Q: A tryptophan at the end of a helix lies among the heavy-chain loops of this antibody Fv. The target is a bacterial DUF2188 domain-containing protein.

Its sequence: MTNSYAPEVQCDHSGKWYGNALRFASESEAQKNVRDLASRWTLVHNTRVVPSEDPPNYRWDDTLGLVRITGGDDKHVAPDHTATL

The starting Fv: VH: DVQLQESGPSLVKPSQTLSLTCSVTGDSIILYFWSWIRKFPGNRLEYMGYVAYNGDTIYNPSLKSRISITRDTSKNQYYLDLNSVTTEDTATYYCANNYSAYWGQGTLVTVSA VL: DIVLTQSPATLSVTPGNSVSLSCRASQSVGRFFHWYQQKSHESPRLLIKYASERVSGIPSRFRGRGRGTRFRLSINSVETEDFGMYFCQQTYDNPITFGGGTKLEIK

Computed backbone of the complex, before any changes:
């Protein structure tokens, strides 16, 4: 069941896709975000948008860019498992 | 409006661990990748590695067993630990945001007996 | 590792004249190639991304060209604020690497 759309990037030739905490209600917003990310971030080789079961937490505003939605959270992001030594 | 600031000791003895903190304000560190870069005397730059927003790390192979990049999302900080330093590790250390290509101001760390 | 070789190591120029800086990669990096400027007592800043795209706020006198293994940074009509170090960088493959730098100094 698709509840949101998530941006993902590749940063080298390994084939690995990196997702983040962002979950947009529409595919169009996720595409705008990931295109903006790729335009600024020199490591980005490829971009995609994938469906997610997570609830949306951000929206994309054409003027303001990334905007957190009311009640949005990022609980789907794994906790810090590599604690500071 | 993201800001990065390095902090840590300016002098470390050989064989010890160099430990630095990058404090990030203006955005959450879980949204982007965050890196450490150093500049040696003589203007040589070395990309040390980065931590992805899911917590995965990617290191320069030349540093592999000596380097650790970690984070604390509750403090919005990420860290560099470089083990077993020698005088060859004397450099200015920068934290950087891979998204905006912004760098901190840099902190000079001298490794000397 | 992909080695980036910058030349010349030092460029002396009178303000108002134009210069060109070179960077050669030991293997193709496609367009995953970038130019940084570092002035004295400042952090590096990104000037040109993806070989030829000026970052917002970078004057049009800076122009990047190249693809694959050979890249150039041109500065038309050098201004006094342009003096400093220039570094090339590739982000094609890990480890990410930088060139050795070109120092642009007043003649």
């Amino acid at each position: 069941m698709t509840n949101s759309y998530a941006p993902e990037v590749q940063c080298d030739h390994s084939g690995k896709w990196y997702g983040n905490a962002l979950r947009f209600a529409s595919e169009s917003e996720a595409q705008k975000n990931v295109r903006d990310l790729a335009s600024r971030w020199t490591l980005v080789h490829n971009t995609r948008v994938v469906p997610s079961e997570d609830p949306p937490n951000y929206r994309w505003d054409d003027t303001l860019g990334l905007v957190r939605i009311t009640g949005g959270d990022d609980k789907h992001v794994a906790p810090d498992h590599t604690a500071t030594l | 409006d993201v800001q990065l600031q390095e902090s840590g000791p300016s002098l470390v003895k050989p064989s010890q661990t160099l430990s630095l903190t990058c404090s990030v304000t203006g955005d959450s560190i879980i949204l982007y990748f965050w890196s450490w870069i150093r500049k040696f005397p003589g203007n040589r730059l070395e990309y040390m590695g980065y931590v992805a927003y899911n917590g995965d790390t990617i290191y320069n192979p030349s540093l592999k067993s000596r380097i650790s990049i970690t984070r604390d999302t509750s403090k919005n900080q990420y860290y560099l630990d470089l083990n077993s330093v020698t005088t060859e590790d004397t450099a200015t250390y920068y934290c950087a945001n891979n998204y905006s290509a912004y760098w901190g101001q840099g902190t000079l760390v001298t490794v000397s007996a | 590792d992909i080695v980036l070789t910058q030349s010349p190591a030092t460029l002396s120029v009178t303000p108002g004249n134009s210069v060109s800086l070179s960077c050669r990669a030991s293997q193709s990096v496609g367009r995953f190639f970038h130019w940084y400027q570092q002035k004295s007592h400042e952090s590096p800043r990104l000037l040109i991304k993806y070989a030829s795209e000026r970052v917002s706020g970078i004057p049009s006198r800076f122009r990047g060209r190249g693809r694959g293994t050979r890249f150039r940074l041109s500065i038309n009509s050098v201004e006094t604020e342009d003096f400093g170090m220039y570094f090339c960088q590739q982000t094609y493959d890990n480890p990410i690497t930088f060139g050795g730098g070109t120092k642009l100094e007043i003649k």

How should I read the site?

A: That tryptophan is Trp41. The heavy chain also reaches Tyr18, Leu22, Leu37 and Asp80, while the light chain meets Thr42, Leu43 and His45. Binder residues carry H: or L: and are numbered sequentially along each chain, without an antibody numbering scheme. Target residues have no prefix. All structures and binding outcomes here are computed, not measured. Each variant is compared with the parent, the best design so far.

Q: What happens with H:Tyr53Phe and H:Asn98Asp?

A: The pair is predicted to bind better and becomes the parent. In CDR-H2, H:Phe53 gives up a hydrogen bond to the Tyr18 backbone, but still lies against Tyr18, Gly19, Asn20 and Trp41 and now reaches Val9. In CDR-H3, H:Asp98 loses the backbone hydrogen bond to Trp41 and most of its packing. A less polar ring may suit the Val9 patch, though neither change is isolated.

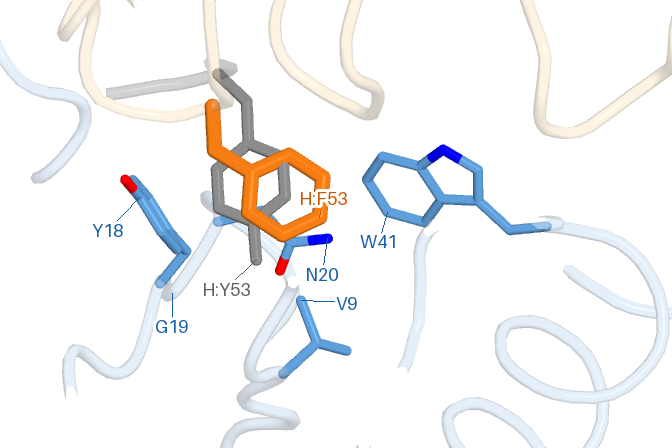
H:Tyr53Phe beside Val9, Tyr18 and Trp41, with the old side chain gray, the new one orange and target residues blue. Only one of the repeated predictions is pictured each time, with dashes for its possible hydrogen bonds; the text goes by what most predictions agree on, which may be fewer bonds.

Q: And H:Tyr32Phe with L:Thr91Asp?

A: This variant is predicted to bind far worse, and its placement on the target is too uncertain to read contacts from. In the parent, H:Tyr32 only grazes Leu37 and Trp41, whereas L:Thr91 in CDR-L3 hydrogen-bonds to Thr42 and His45 and packs against Thr42 and Leu43. Burying a charge there is the likelier cause.

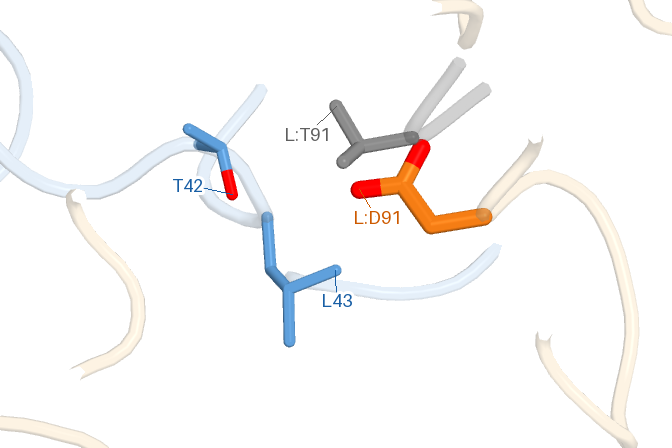
L:Thr91Asp with Thr42 and Leu43.

Q: What does L:Tyr50Phe do?

A: Predicted binding improves, and the change is kept. Without its hydroxyl, this CDR-L2 residue loses hydrogen bonds to the backbone of Ala38 and Trp41 but stays against Thr42. Elsewhere, L:Asn94 gains a hydrogen bond to Asp12. Perhaps the hydroxyl's bonds do not repay the cost of stripping away its water.

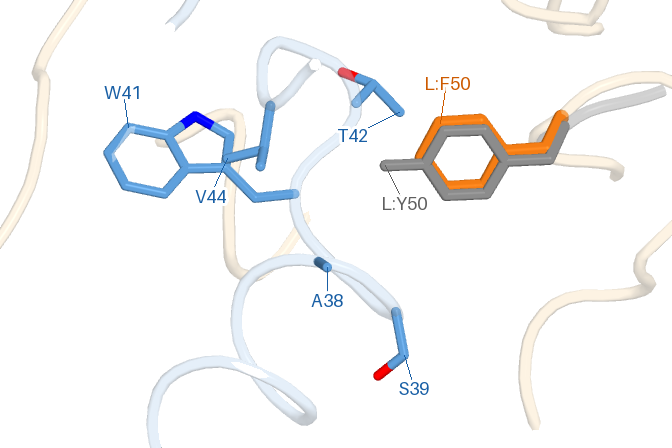
L:Tyr50Phe near Ala38, Trp41 and Thr42.

Q: How about H:Ser100Tyr and L:Asn94Arg?

A: Together they are predicted to bind better, so both join the parent. L:Arg94 in CDR-L3 turns the hydrogen bond with Asp12 into a salt bridge. H:Tyr100 just brushes Arg40, where serine has no stable contact, and neighboring H:Tyr99 gains packing on Asp36. The charge pairing is a plausible reason, but either change may contribute.

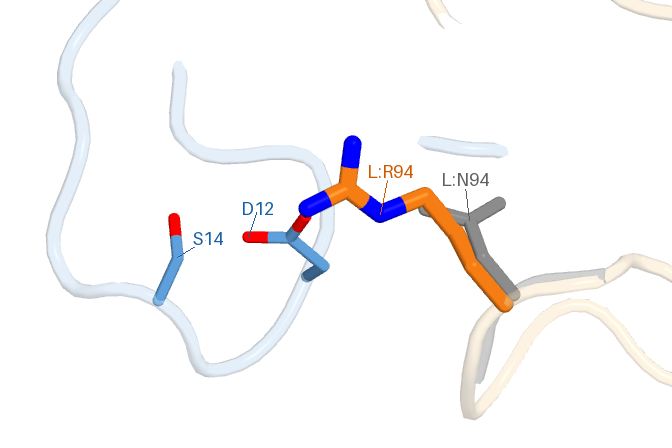
L:Asn94Arg with Asp12 and Ser14.

Q: What of H:Asn54Leu with L:Tyr92Val?

A: Predicted binding is about the same, and the parent stays. H:Leu54 settles against Ala78, which asparagine hardly reaches, and H:Tyr32 gains packing on Leu37 and Trp41. But L:Val92 loses the tyrosine's packing on His13 and the backbone hydrogen bonds to His13 and His45. Gains and losses may cancel.

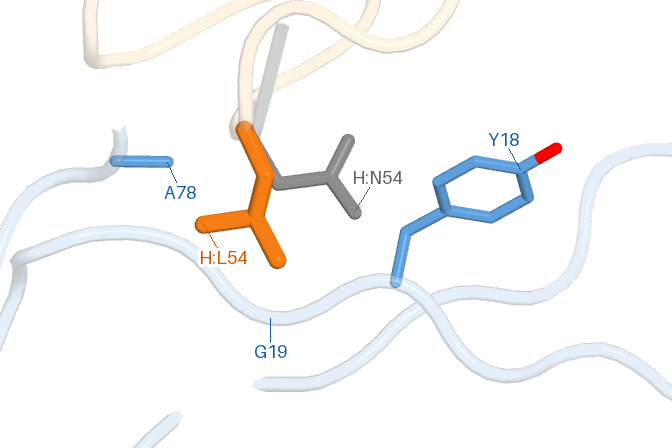
H:Asn54Leu near Tyr18, Gly19 and Ala78.

Q: And L:His34Tyr with L:Thr91Ser?

A: The prediction is far worse binding. L:Tyr34 in CDR-L1 keeps its packing on Thr42 and adds a hydrogen bond to that residue's backbone. L:Ser91 retains threonine's hydrogen bonds but, lacking the methyl group, stops packing against Thr42 and Leu43. That lost fit may matter, or the larger ring may crowd the site.

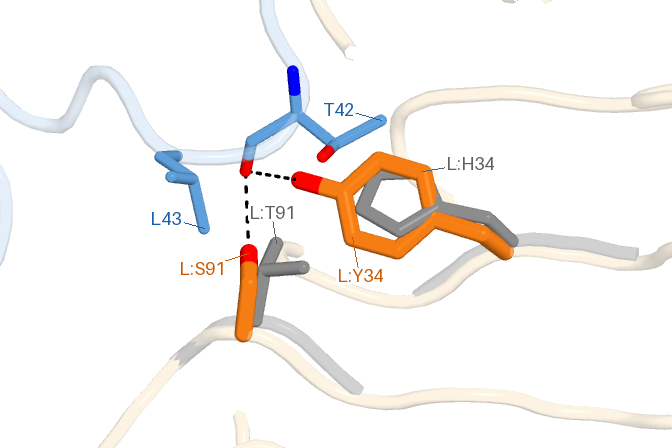
L:Thr91Ser and L:His34Tyr with Thr42 and Leu43.

Q: What about H:Phe53Leu and H:Tyr100Ser?

A: They are predicted to bind worse. H:Leu53 keeps Gly19 and Asn20 but loses Val9, Tyr18 and Trp41, suggesting that a broad ring spans this patch better. The return to H:Ser100 also removes a faint contact with Arg40.

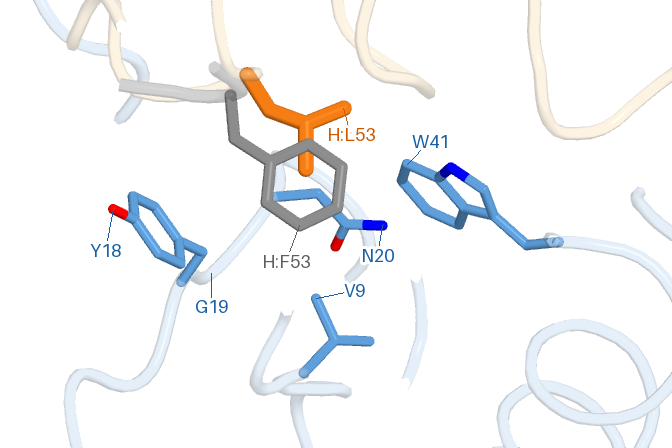
H:Phe53Leu among Val9, Tyr18, Gly19, Asn20 and Trp41.

Q: How does H:Ile30Thr fare?

A: It leaves predicted binding essentially unchanged and is not adopted. Isoleucine in CDR-H1 rests on Ala21, Asp74 and Val77, while threonine only skims Asn20 and Ala21. H:Tyr32 gains Trp41 and H:Thr70 loses His81. The isoleucine's packing seems dispensable.

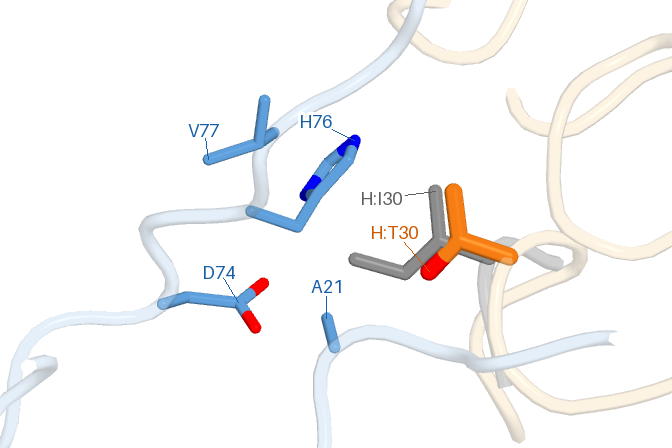
H:Ile30Thr near Ala21, Asp74 and Val77.

Q: And H:Leu31Met with H:Tyr99Glu?

A: That combination is predicted to bind worse. H:Met31 still meets Leu22, but the backbone hydrogen bond to Asn20 goes. H:Glu99 forms a salt bridge with Arg40 and stays against Trp41, yet loses tyrosine's hydrogen bonds and its packing on Asp36 and Leu37. The charge pair may be poor compensation for a ring along the helix, though methionine could share the blame.

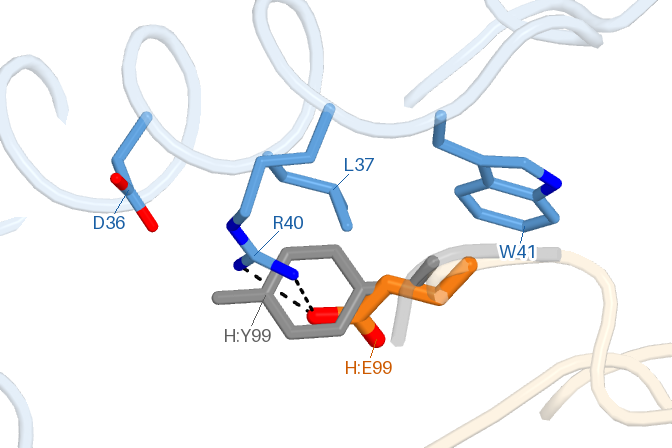
H:Tyr99Glu with Asp36, Leu37, Arg40 and Trp41.

Q: What does H:Leu31Gly do?

A: It is predicted to bind far worse. The Leu22 packing and the Asn20 hydrogen bond both vanish, and the binder shifts, leaving glycine loosely near the target's C-terminus. H:Ile30 also comes away from Asp74 and Val77. Leucine probably anchors the loop, which glycine would also make more flexible.

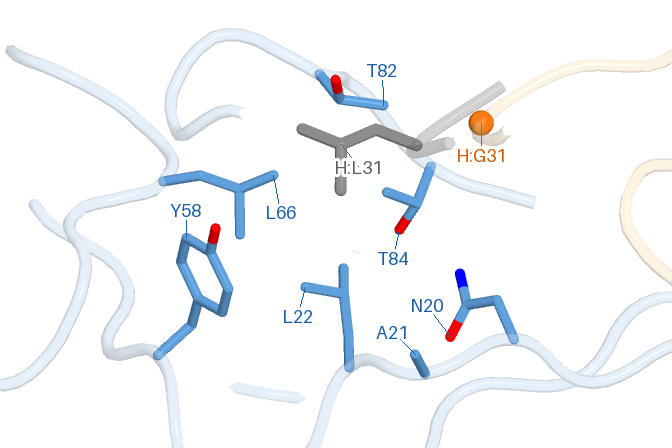
H:Leu31Gly with Asn20, Leu22, Leu66 and Thr84.

Q: How about H:Phe33Ile and L:Phe32Val?

A: Predicted binding is much worse here. H:Ile33 keeps Trp41 and finds Leu43 but loses Cys11 and Tyr18, while L:Val32 scarcely reaches His45, on which the phenylalanine rests. Contacts with Val9, Asn20 and Asp36 also drop out, despite a new hydrogen bond from L:His34 to Thr42. The shorter, branched side chains probably leave gaps, though their separate costs are unknown.

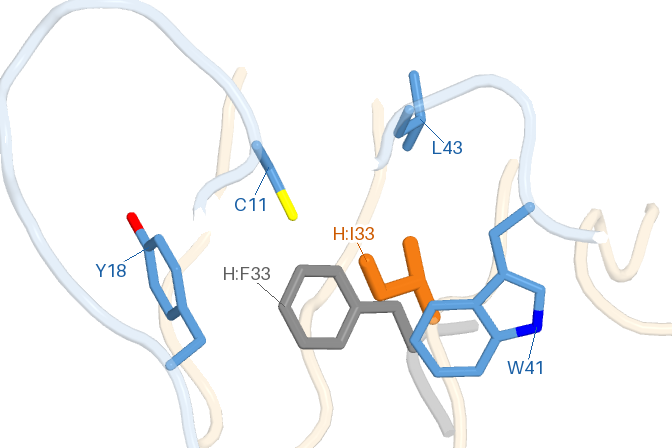
H:Phe33Ile among Cys11, Tyr18, Trp41 and Leu43.

Q: And H:Leu31Trp with L:Phe32Asn?

A: This variant is predicted to bind far worse, with the binder displaced. H:Trp31 loses Leu22 and Asn20 and only grazes Asp74 and Ala83. L:Asn32 gives up the packing on His45, and H:Ile30 and H:Phe53 lose contacts too. Tryptophan may be too bulky for leucine's place, but the loss of the light-chain ring could also count.

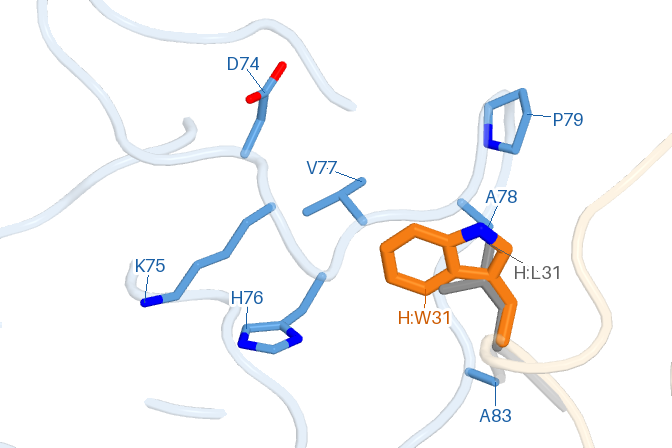
H:Leu31Trp near Asp74, Val77 and Ala83, with the old binder laid onto the new pose.

Q: What happens with H:Tyr99Phe?

A: Predicted binding holds level, so the parent keeps tyrosine. Phenylalanine loses the hydrogen bonds to Asp36 and Arg40 but still packs against both, along with Leu37 and Trp41. The ring appears to matter more than its hydroxyl.

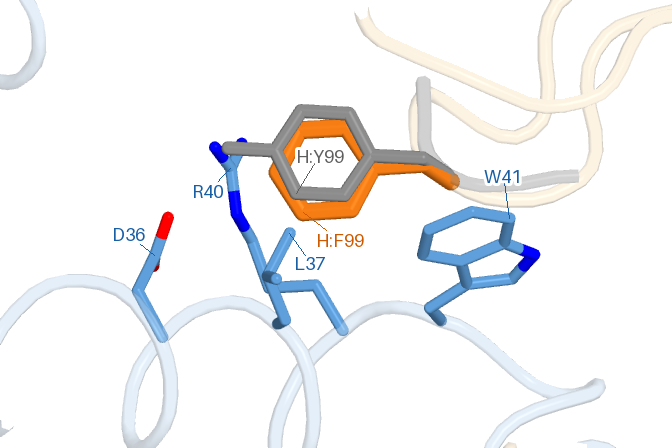
H:Tyr99Phe beside Asp36, Leu37, Arg40 and Trp41.

Q: What about H:Ile58Lys?

A: It is predicted to bind worse. Isoleucine in CDR-H2 lies just within reach of Tyr18, and lysine skims Tyr18 and Asp12 without forming a salt bridge. H:Thr70 loses His81 and H:Tyr99 loses packing on Asp36. An unpaired charge may be costly, but these light contacts explain little.

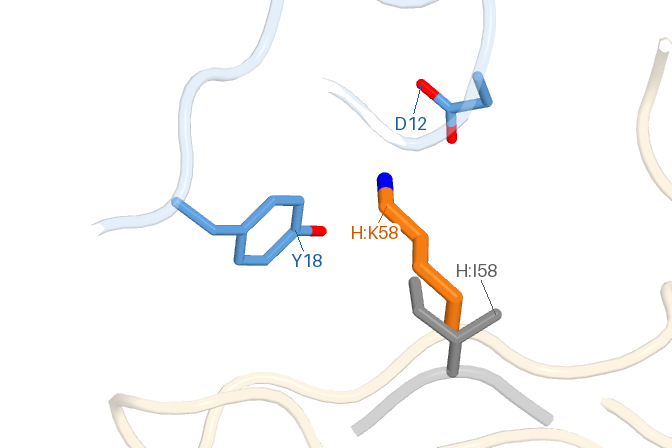
H:Ile58Lys with Asp12 and Tyr18.

Q: And H:Ala52Leu with H:Thr57Ala?

A: The pair is predicted to bind better and is carried forward. H:Leu52 packs on Tyr18 as alanine does, with more nonpolar surface to offer, while position 57 has no lasting target contact either way. H:Tyr32 gains Leu37 and Trp41, although H:Asp56 loses its salt bridge to Lys16 and H:Thr70 loses His81. Fuller coverage of Tyr18 is plausible, but neither change is tested alone.

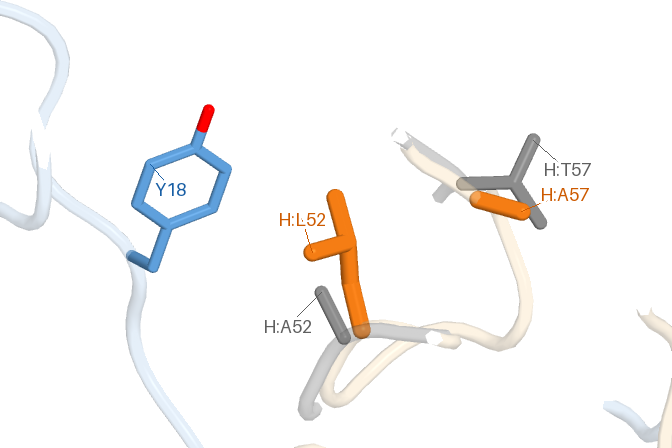
H:Ala52Leu and H:Thr57Ala with Tyr18.

Q: Which design comes out best?

A: That last variant, which is predicted to bind far better than the start and has a confidently modelled interface. It carries H:Ala52Leu, H:Tyr53Phe, H:Thr57Ala, H:Asn98Asp, H:Ser100Tyr, L:Tyr50Phe and L:Asn94Arg.

Its sequence: VH: DVQLQESGPSLVKPSQTLSLTCSVTGDSIILYFWSWIRKFPGNRLEYMGYVLFNGDAIYNPSLKSRISITRDTSKNQYYLDLNSVTTEDTATYYCANDYYAYWGQGTLVTVSA VL: DIVLTQSPATLSVTPGNSVSLSCRASQSVGRFFHWYQQKSHESPRLLIKFASERVSGIPSRFRGRGRGTRFRLSINSVETEDFGMYFCQQTYDRPITFGGGTKLEIK

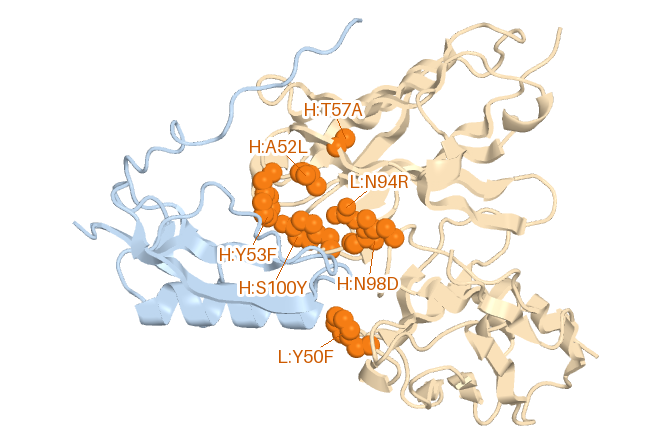
The whole final complex, with the target pale blue, the binder pale orange and side chains that differ from the start as orange spheres.

Q: So what does this target want from a binder?

A: The predictions favor close nonpolar packing around Tyr18 and Trp41, with aromatic rings at H:33, H:53 and H:99 and leucine at H:52. Leucine at H:31 against Leu22 has direct support, since glycine alone dislodges the modelled pose.

On the light chain, they favor threonine at L:91 against Thr42 and Leu43, phenylalanine at L:32 against His45, phenylalanine over tyrosine at L:50, and arginine at L:94 opposite Asp12. Many of these preferences come from paired changes and remain inferences.

H:30 tolerates threonine, and the hydroxyl at H:99 looks optional. The predictions argue against trading the interface rings for smaller side chains, putting glycine or tryptophan at H:31, and placing charge at L:91 or H:58. An added hydrogen bond or salt bridge does not reliably improve predicted binding when packing is lost along with it.